The site on this bacterial VOC family protein poses a mixed chemical problem: a binder must cover small hydrophobic side chains and a tryptophan on neighbouring helices while accommodating a glutamine, exposed backbone and several acidic residues. The binder here is a nanobody, and both chains are numbered sequentially, without an antibody numbering scheme.

Target sequence: MNPPSSPARILAYDHIGIRVSDRRRAMAFYQALGFVESASFPLFEANEMLSPDGVRINLIFNGARTRDAHNVLLDAPVKRPGMTHPAFIVDDLQALQRWLGEEGIVITEGPHHIGPRRVALFIRDPDGNVLEFNQLVEGDAQ

Starting nanobody: QVQLQESGGGLVQAGGSLRLSCAASGSLSRFKQVGWYRQAPGKQREFVAISFLGRTKEAGSVKGRFTISRDNAKNTVYLQMNSLEPEDTAVYYCNVIRKLENYWGQGTQVTVSA

Modelled complex:
Amino acid sequence: MNPPSSPARILAYDHIGIRVSDRRRAMAFYQALGFVESASFPLFEANEMLSPDGVRINLIFNGARTRDAHNVLLDAPVKRPGMTHPAFIVDDLQALQRWLGEEGIVITEGPHHIGPRRVALFIRDPDGNVLEFNQLVEGDAQ
Amino acid sequence: QVQLQESGGGLVQAGGSLRLSCAASGSLSRFKQVGWYRQAPGKQREFVAISFLGRTKEAGSVKGRFTISRDNAKNTVYLQMNSLEPEDTAVYYCNVIRKLENYWGQGTQVTVSA
């Protein structure tokens, strides 16, 4: 008789899925952030995107087109439960700000401190999905 | 408008090496991401290697064999291809992204014979 299998473990965070409406427009946006398509899943109307440092997201290309990059959770007057946005760590938020400006990507919020050890800024993709970027900073006594 | 011109393709035996070059109009330093893609007959264009802000990533199928680099003084992106296999046969395209737009060269053919 074989012994029972060991219990399953949740080992790591892998990715988030981001629904988008226009493949060409979304691909250009996420590529400008350093992602590249690493796999295609046409039966699911989706792909896998990777950054050079191994950050993984999926784009899901079956989203309905929206006007003015409207976010269905943030911009609605009634706040419904749901996943709001992914957040990423970056090594240099000031360099990111320059990079976003050169690409024509508007910073929608921040940069500002979120607690003593974190500075964050927010952007939106062309469909209104919110992305947060954080730099972890050393706290000073002063 | 960005113009890209690939060169350095050709016929090579399996196990051989090639270096592809991509000349860019204007200053190459203005592009945060530069990359190489390829398209084999009957297949979709696929990622080969990118350089983004000094960091690189290669597709799993070419990792350890292909290396992307850039020379800003020469306005040129390179793809060094070593240990070539017949499965690497494709048209290779240079790509840059600026202001949320993709720009592509016309491609250079690489053919790897058994």

All structures and binding effects described here are computed predictions, not experimental observations. Each step modifies the incumbent, meaning the best design so far.

## Step 1: positions 99 and 100

Here arginine in place of Lys99, with glycine in place of Leu100, sharply lowers predicted binding. In the starting CDR3, the Lys99 backbone hydrogen-bonds to target Glu103, and Leu100 rests against target Phe29 and Ile105. The variant cannot be placed reliably on the target, so loss of the leucine's hydrophobic contact is only a plausible explanation. The starting design stays.

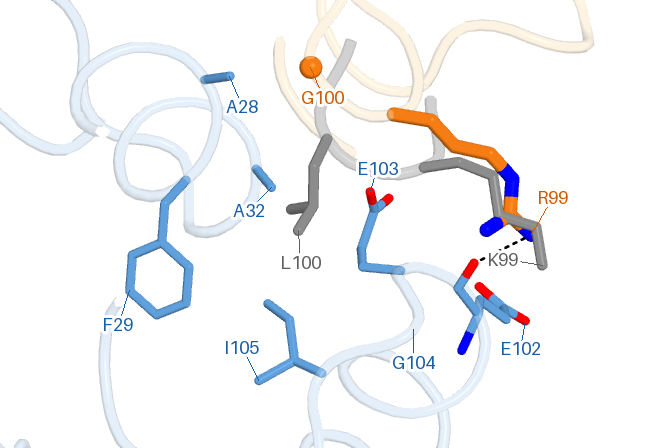
Arginine in place of Lys99 and glycine in place of Leu100 (old side chains gray, new orange), with target Phe29, Glu103 and Ile105 in blue. Dashes in these pictures mark polar contacts in a single prediction; the text goes by what most predictions agree on, which may be fewer bonds.

## Step 2: positions 33 and 99

The binder with asparagine in place of Gln33 and arginine in place of Lys99 is predicted to outbind the incumbent. In CDR1, the shorter amide keeps the hydrogen bond to the target backbone at Gln31, gives up that at Phe35 and meets target Trp99. Arg99 retains its backbone bond to target Glu103 and now lies against that residue, which also gains a bond from the binder's Leu100 backbone. Both replacements are carried forward, their separate contributions unresolved.

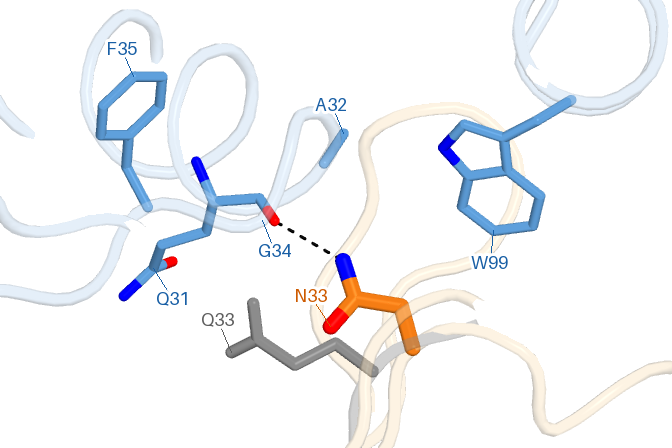
Asparagine in place of Gln33, with target Gln31, Phe35 and Trp99.

## Step 3: position 33

The variant with arginine in place of Asn33 is expected to bind worse. Arginine still bonds to the backbone of target Gln31 and also leans on that residue, but contact with target Trp99 disappears, as does the salt bridge from binder Lys32 to target Glu102. A long cation beside Lys32 may unsettle this part of CDR1. Asn33 stays.

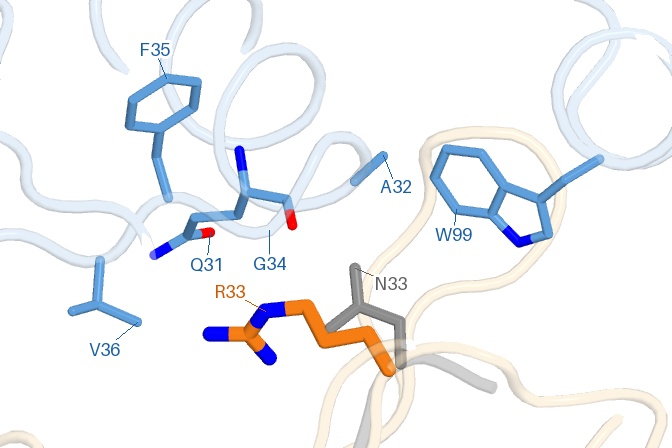
Arginine in place of Asn33, with target Gln31 and Trp99.

## Step 4: position 97

When introduced into this binder, leucine in place of Ile97 greatly improves modelled binding. This CDR3 residue keeps its contacts with target Gln31 and Ala32 and now reaches Ala28 on the same helix. Moving the branch point one carbon outward probably fits the side chain better to the shallow surface formed by the alanines. Leu97 is carried forward.

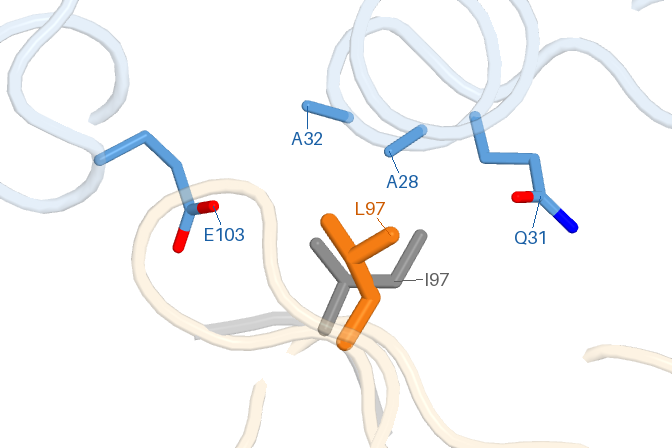
Leucine in place of Ile97, with target Ala28, Gln31 and Ala32.

## Step 5: positions 30 and 57

Here isoleucine in place of Arg30, with glycine in place of Lys57, raises predicted binding. Neither residue at CDR1 position 30 engages the target consistently. In CDR2, Lys57 lies against target Leu50 and Pro52, whereas glycine only grazes that proline, and binder Phe52 loses contact with it. The contacts do not explain the gain. Both replacements join the incumbent.

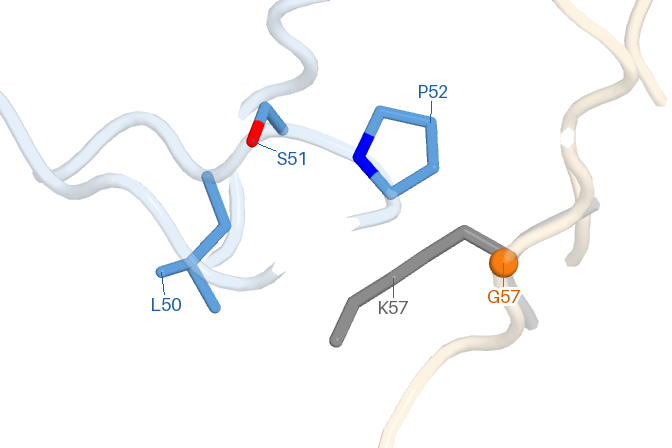
Glycine in place of Lys57, with target Leu50, Ser51 and Pro52.

## Step 6: position 95

The binder with phenylalanine in place of Asn95 falls far below the incumbent in predicted binding. Asn95, at the base of CDR3, hydrogen-bonds to target Gln31; the phenyl ring cannot, and finds no lasting contact. Framework Tyr37 of the binder picks up a bond to that glutamine, apparently without compensating for the lost amide or the added bulk. Asn95 stays.

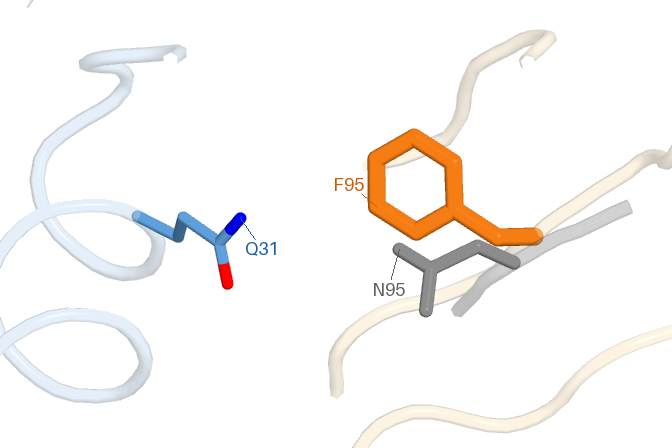
Phenylalanine in place of Asn95, with target Gln31.

## Step 7: positions 52 and 57

The variant with tyrosine in place of Phe52 and arginine in place of Gly57 is expected to bind about as well as the incumbent. In CDR2, Phe52 covers target Ala32, Leu33, Gly34 and Trp99. Tyrosine keeps these contacts, reaches target Pro52, and hydrogen-bonds to Trp99 and the backbone of Ala32 and Leu33. Arg57 meets target Leu50 and Pro52, bonding to the proline's backbone. The new bonds may merely repay the cost of stripping water from polar groups. Neither replacement is kept.

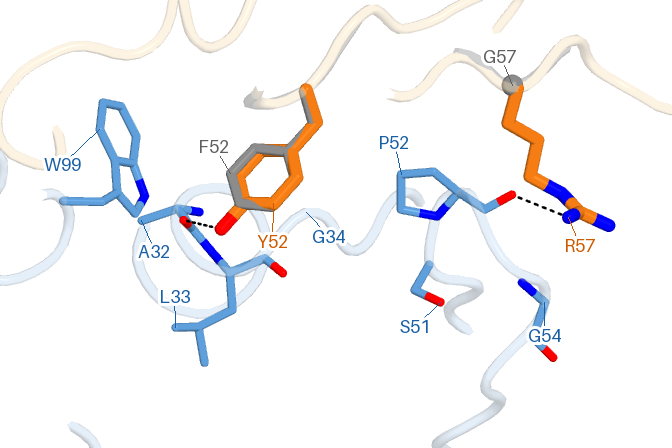
Tyrosine in place of Phe52 and arginine in place of Gly57, with target Ala32, Leu33, Pro52 and Trp99.

## Step 8: positions 56 and 102

When introduced together, leucine in place of Thr56 and serine in place of Asn102 have essentially no effect on modelled binding. CDR2 position 56 only brushes target Pro52 with either side chain. In CDR3, the shorter serine loses the hydrogen bond from Asn102 to target Gln31, suggesting that this bond is dispensable, unless the leucine offsets its loss. The incumbent stands.

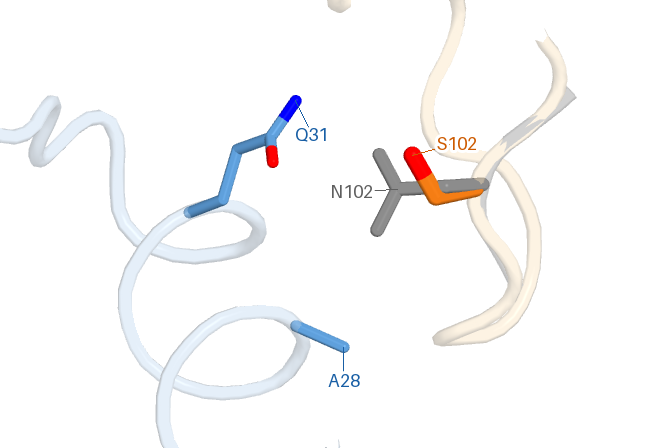
Serine in place of Asn102, with target Ala28 and Gln31.

## Step 9: positions 33 and 57

Here tyrosine in place of Asn33, with phenylalanine in place of Gly57, lowers predicted binding. Tyr33 touches and hydrogen-bonds to target Gln31, but lacks asparagine's bond to the backbone and its contact with target Trp99. Binder Asn95 also loses its bond to Gln31. These losses seem to outweigh the gains, as Phe57 spreads over target Val36, Leu50, Ser51 and Pro52 and binder Leu100 reaches target Phe29. The pair is dropped.

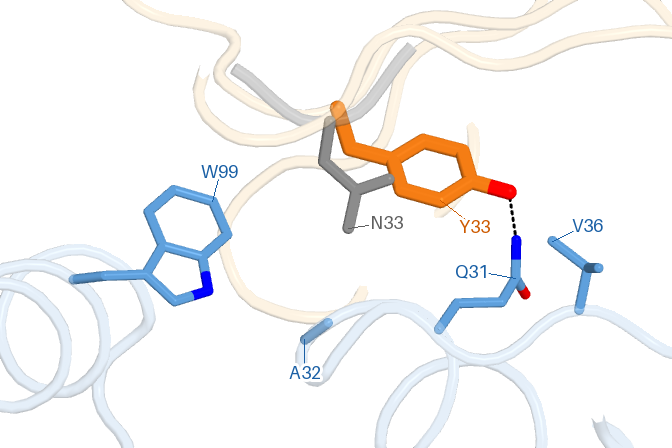
Tyrosine in place of Asn33, with target Gln31 and Trp99.

## Step 10: positions 31 and 33

The binder with tyrosine in place of Phe31 and arginine in place of Asn33 is predicted to underperform the incumbent by a wide margin. Neither ring at CDR1 position 31 holds a target contact. Arg33 bonds to the target backbone at Gln31 and Phe35 but leaves Trp99, and binder Asn95 loses its hydrogen bond. The deficit exceeds that of arginine alone, so tyrosine may add an indirect cost, perhaps through loop shape. Neither is kept.

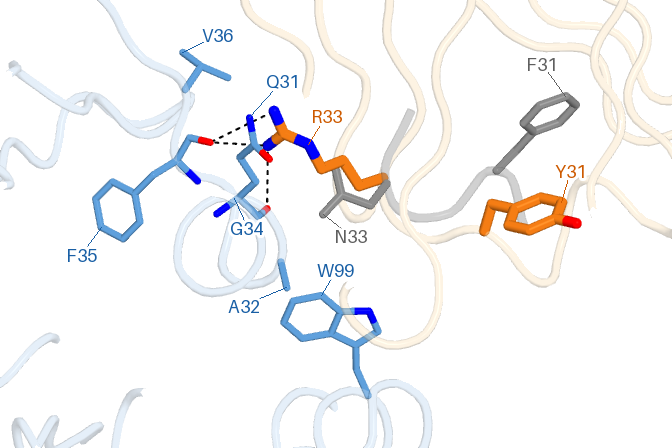
Tyrosine in place of Phe31 and arginine in place of Asn33, with target Gln31, Phe35 and Trp99.

## Step 11: positions 32 and 53

The variant with glutamine in place of Lys32 and isoleucine in place of Leu53 is expected to bind much worse. Lys32 in CDR1 lies along target Trp99 and pairs with target Glu102; neutral glutamine loses the salt bridge and scarcely reaches the ring. In CDR2, isoleucine still meets that tryptophan, as leucine does. The lysine's loss is the likelier cause, although it is not isolated here. Binder Arg99 gains contact with Glu102, but the incumbent stands.

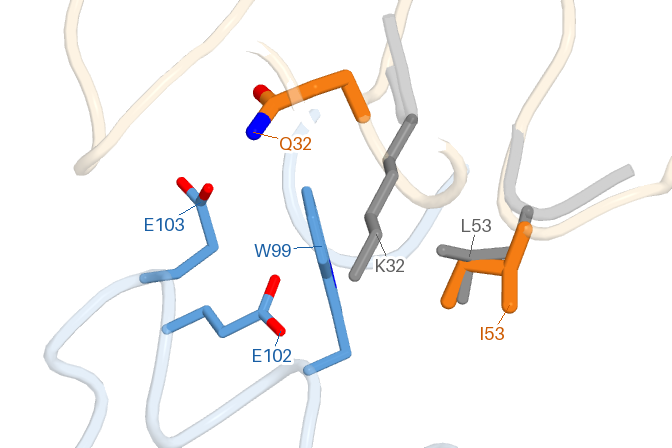
Glutamine in place of Lys32 and isoleucine in place of Leu53, with target Trp99 and Glu102.

## Step 12: positions 50 and 100

When introduced together, threonine in place of Ile50 and glycine in place of Leu100 impair modelled binding. Threonine preserves the CDR2 contact with target Val36, though with a more polar surface. Gly100 loses both the contact with target Ile105 and the backbone bond to target Glu103, only skimming that residue and target Ala28. The leucine may hold its own backbone in position for bonding, but either replacement could contribute. Both are dropped.

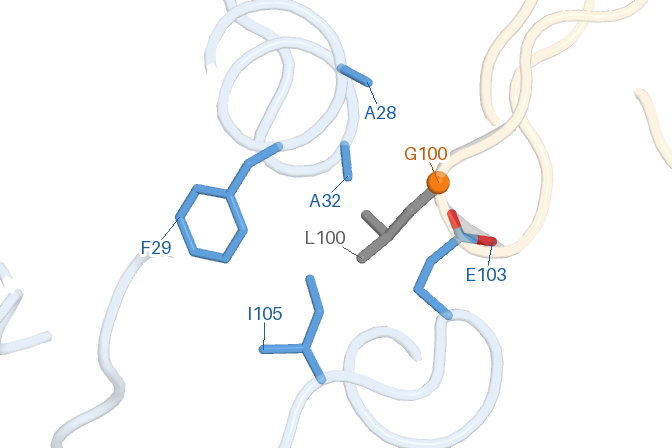
Glycine in place of Leu100, with target Ala28, Glu103 and Ile105.

## Step 13: positions 52 and 53

Here tyrosine in place of Phe52, with phenylalanine in place of Leu53, greatly lowers predicted binding. Tyr52 again hydrogen-bonds to target Trp99 and the backbone of target Ala32 and Leu33, but no longer rests against the tryptophan, which Phe53 contacts as leucine does. Since tyrosine is tolerated in step 7, the larger residue at 53 is the suspect, possibly crowding its neighbour. The incumbent is unchanged.

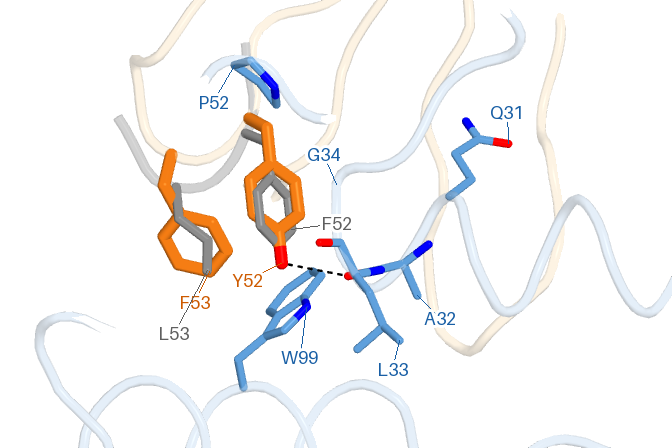
Tyrosine in place of Phe52 and phenylalanine in place of Leu53, with target Ala32, Leu33 and Trp99.

## Step 14: positions 33 and 99

The binder with tryptophan in place of Asn33 and tyrosine in place of Arg99 is predicted to underperform the incumbent. Trp33 preserves asparagine's contacts with target Gln31 and Trp99. Tyr99 keeps only the backbone bond to target Glu103, losing arginine's bond to the Glu102 backbone, while binder Arg98 gains a salt bridge to Glu103. Binder Ile50, Phe52 and Asn95 lose touch with target Val36, Ala32 and Gln31, respectively, suggesting that added bulk shifts the interface. Neither replacement is kept.

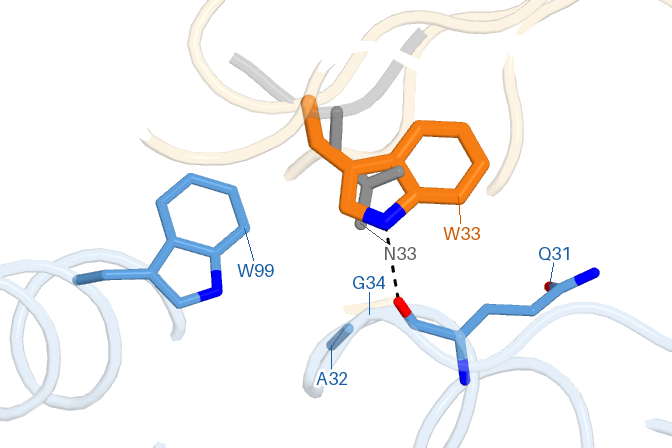
Tryptophan in place of Asn33, with target Gln31, Ala32 and Trp99.

## Step 15: positions 53 and 100

The variant with phenylalanine in place of Leu53 and isoleucine in place of Leu100 is expected to bind much worse. Position 53 still meets target Trp99, while Ile100 keeps leucine's interactions with target Glu103 and Ile105 and adds Ala28 and Phe29. These contacts leave the decline unexplained, although Phe53 is shared with the large loss in step 13. Both leucines stay.

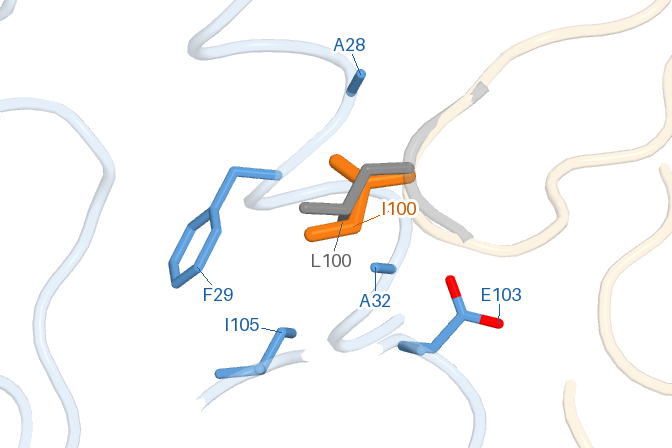
Isoleucine in place of Leu100, with target Ala28, Phe29, Glu103 and Ile105.

## Step 16: position 32

When introduced into this binder, phenylalanine in place of Lys32 severely impairs modelled binding. The ring maintains contact with target Trp99 but cannot form the salt bridge to target Glu102. Binder Arg98 engages that glutamate instead, and binder Asn95 loses its bond to target Gln31. Together with step 11, this suggests that the position needs both lysine's hydrocarbon stem and its charge. Lys32 stays.

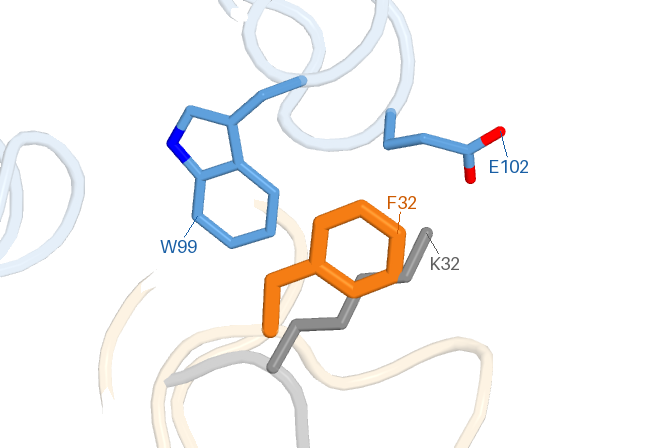
Phenylalanine in place of Lys32, with target Trp99 and Glu102.

## Step 17: positions 33 and 97

Here arginine in place of Asn33, with phenylalanine in place of Leu97, lowers predicted binding. Arg33 again bonds to the target backbone at Gln31 and Phe35 while leaving Trp99, and Phe97 covers the same target residues as leucine. Binder Asn95 loses its hydrogen bond, and binder Leu100 trades target Ile105 for Ala28. Arginine alone is already unfavorable, so the ring's own effect is uncertain. Both are dropped.

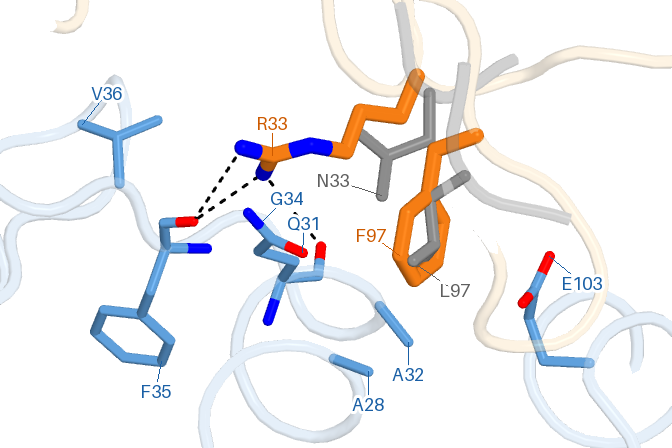
Arginine in place of Asn33 and phenylalanine in place of Leu97, with target Ala28, Gln31, Ala32 and Phe35.

## The resulting design

The best design carries isoleucine in place of Arg30, asparagine in place of Gln33, glycine in place of Lys57, leucine in place of Ile97 and arginine in place of Lys99. Its interface is modelled with confidence, and its predicted binding is far better than that of the start.

Final nanobody: QVQLQESGGGLVQAGGSLRLSCAASGSLSIFKNVGWYRQAPGKQREFVAISFLGRTGEAGSVKGRFTISRDNAKNTVYLQMNSLEPEDTAVYYCNVLRRLENYWGQGTQVTVSA

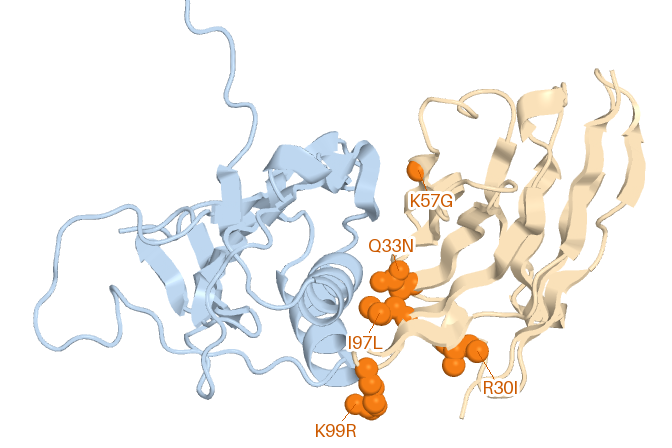
The final complex, with the target pale blue, the binder pale orange and side chains that differ from the start as orange spheres.

The predictions favor a binder that engages both target helices with closely fitted side chains. Along target Ala28, Gln31 and Ala32, they favor leucine at binder position 97, the only gain traced to a single replacement, and small amides at 33 and 95. Around target Trp99 and Glu102, they favor lysine at binder position 32, an aromatic ring at 52 and leucine at 53. Binder Arg99 and Leu100 hold target Glu103 through their backbones, with the leucine covering target Ile105. Binder Phe47 and Ile50 cover target Val36, and binder Arg55 pairs with target Asp53 and Asp91, although none of these three is tested alone.

The predictions disfavor long or bulky residues at binder position 33, phenylalanine at 32, 53 or 95, and glycine at 100, with the evidence at 53 and 100 coming only from paired replacements. Extra contacts at 52 and 57 bring no evident predicted gain in the combinations tried, so preserving the fit around target Gln31, Trp99 and Glu102 appears to matter more than enlarging the interface.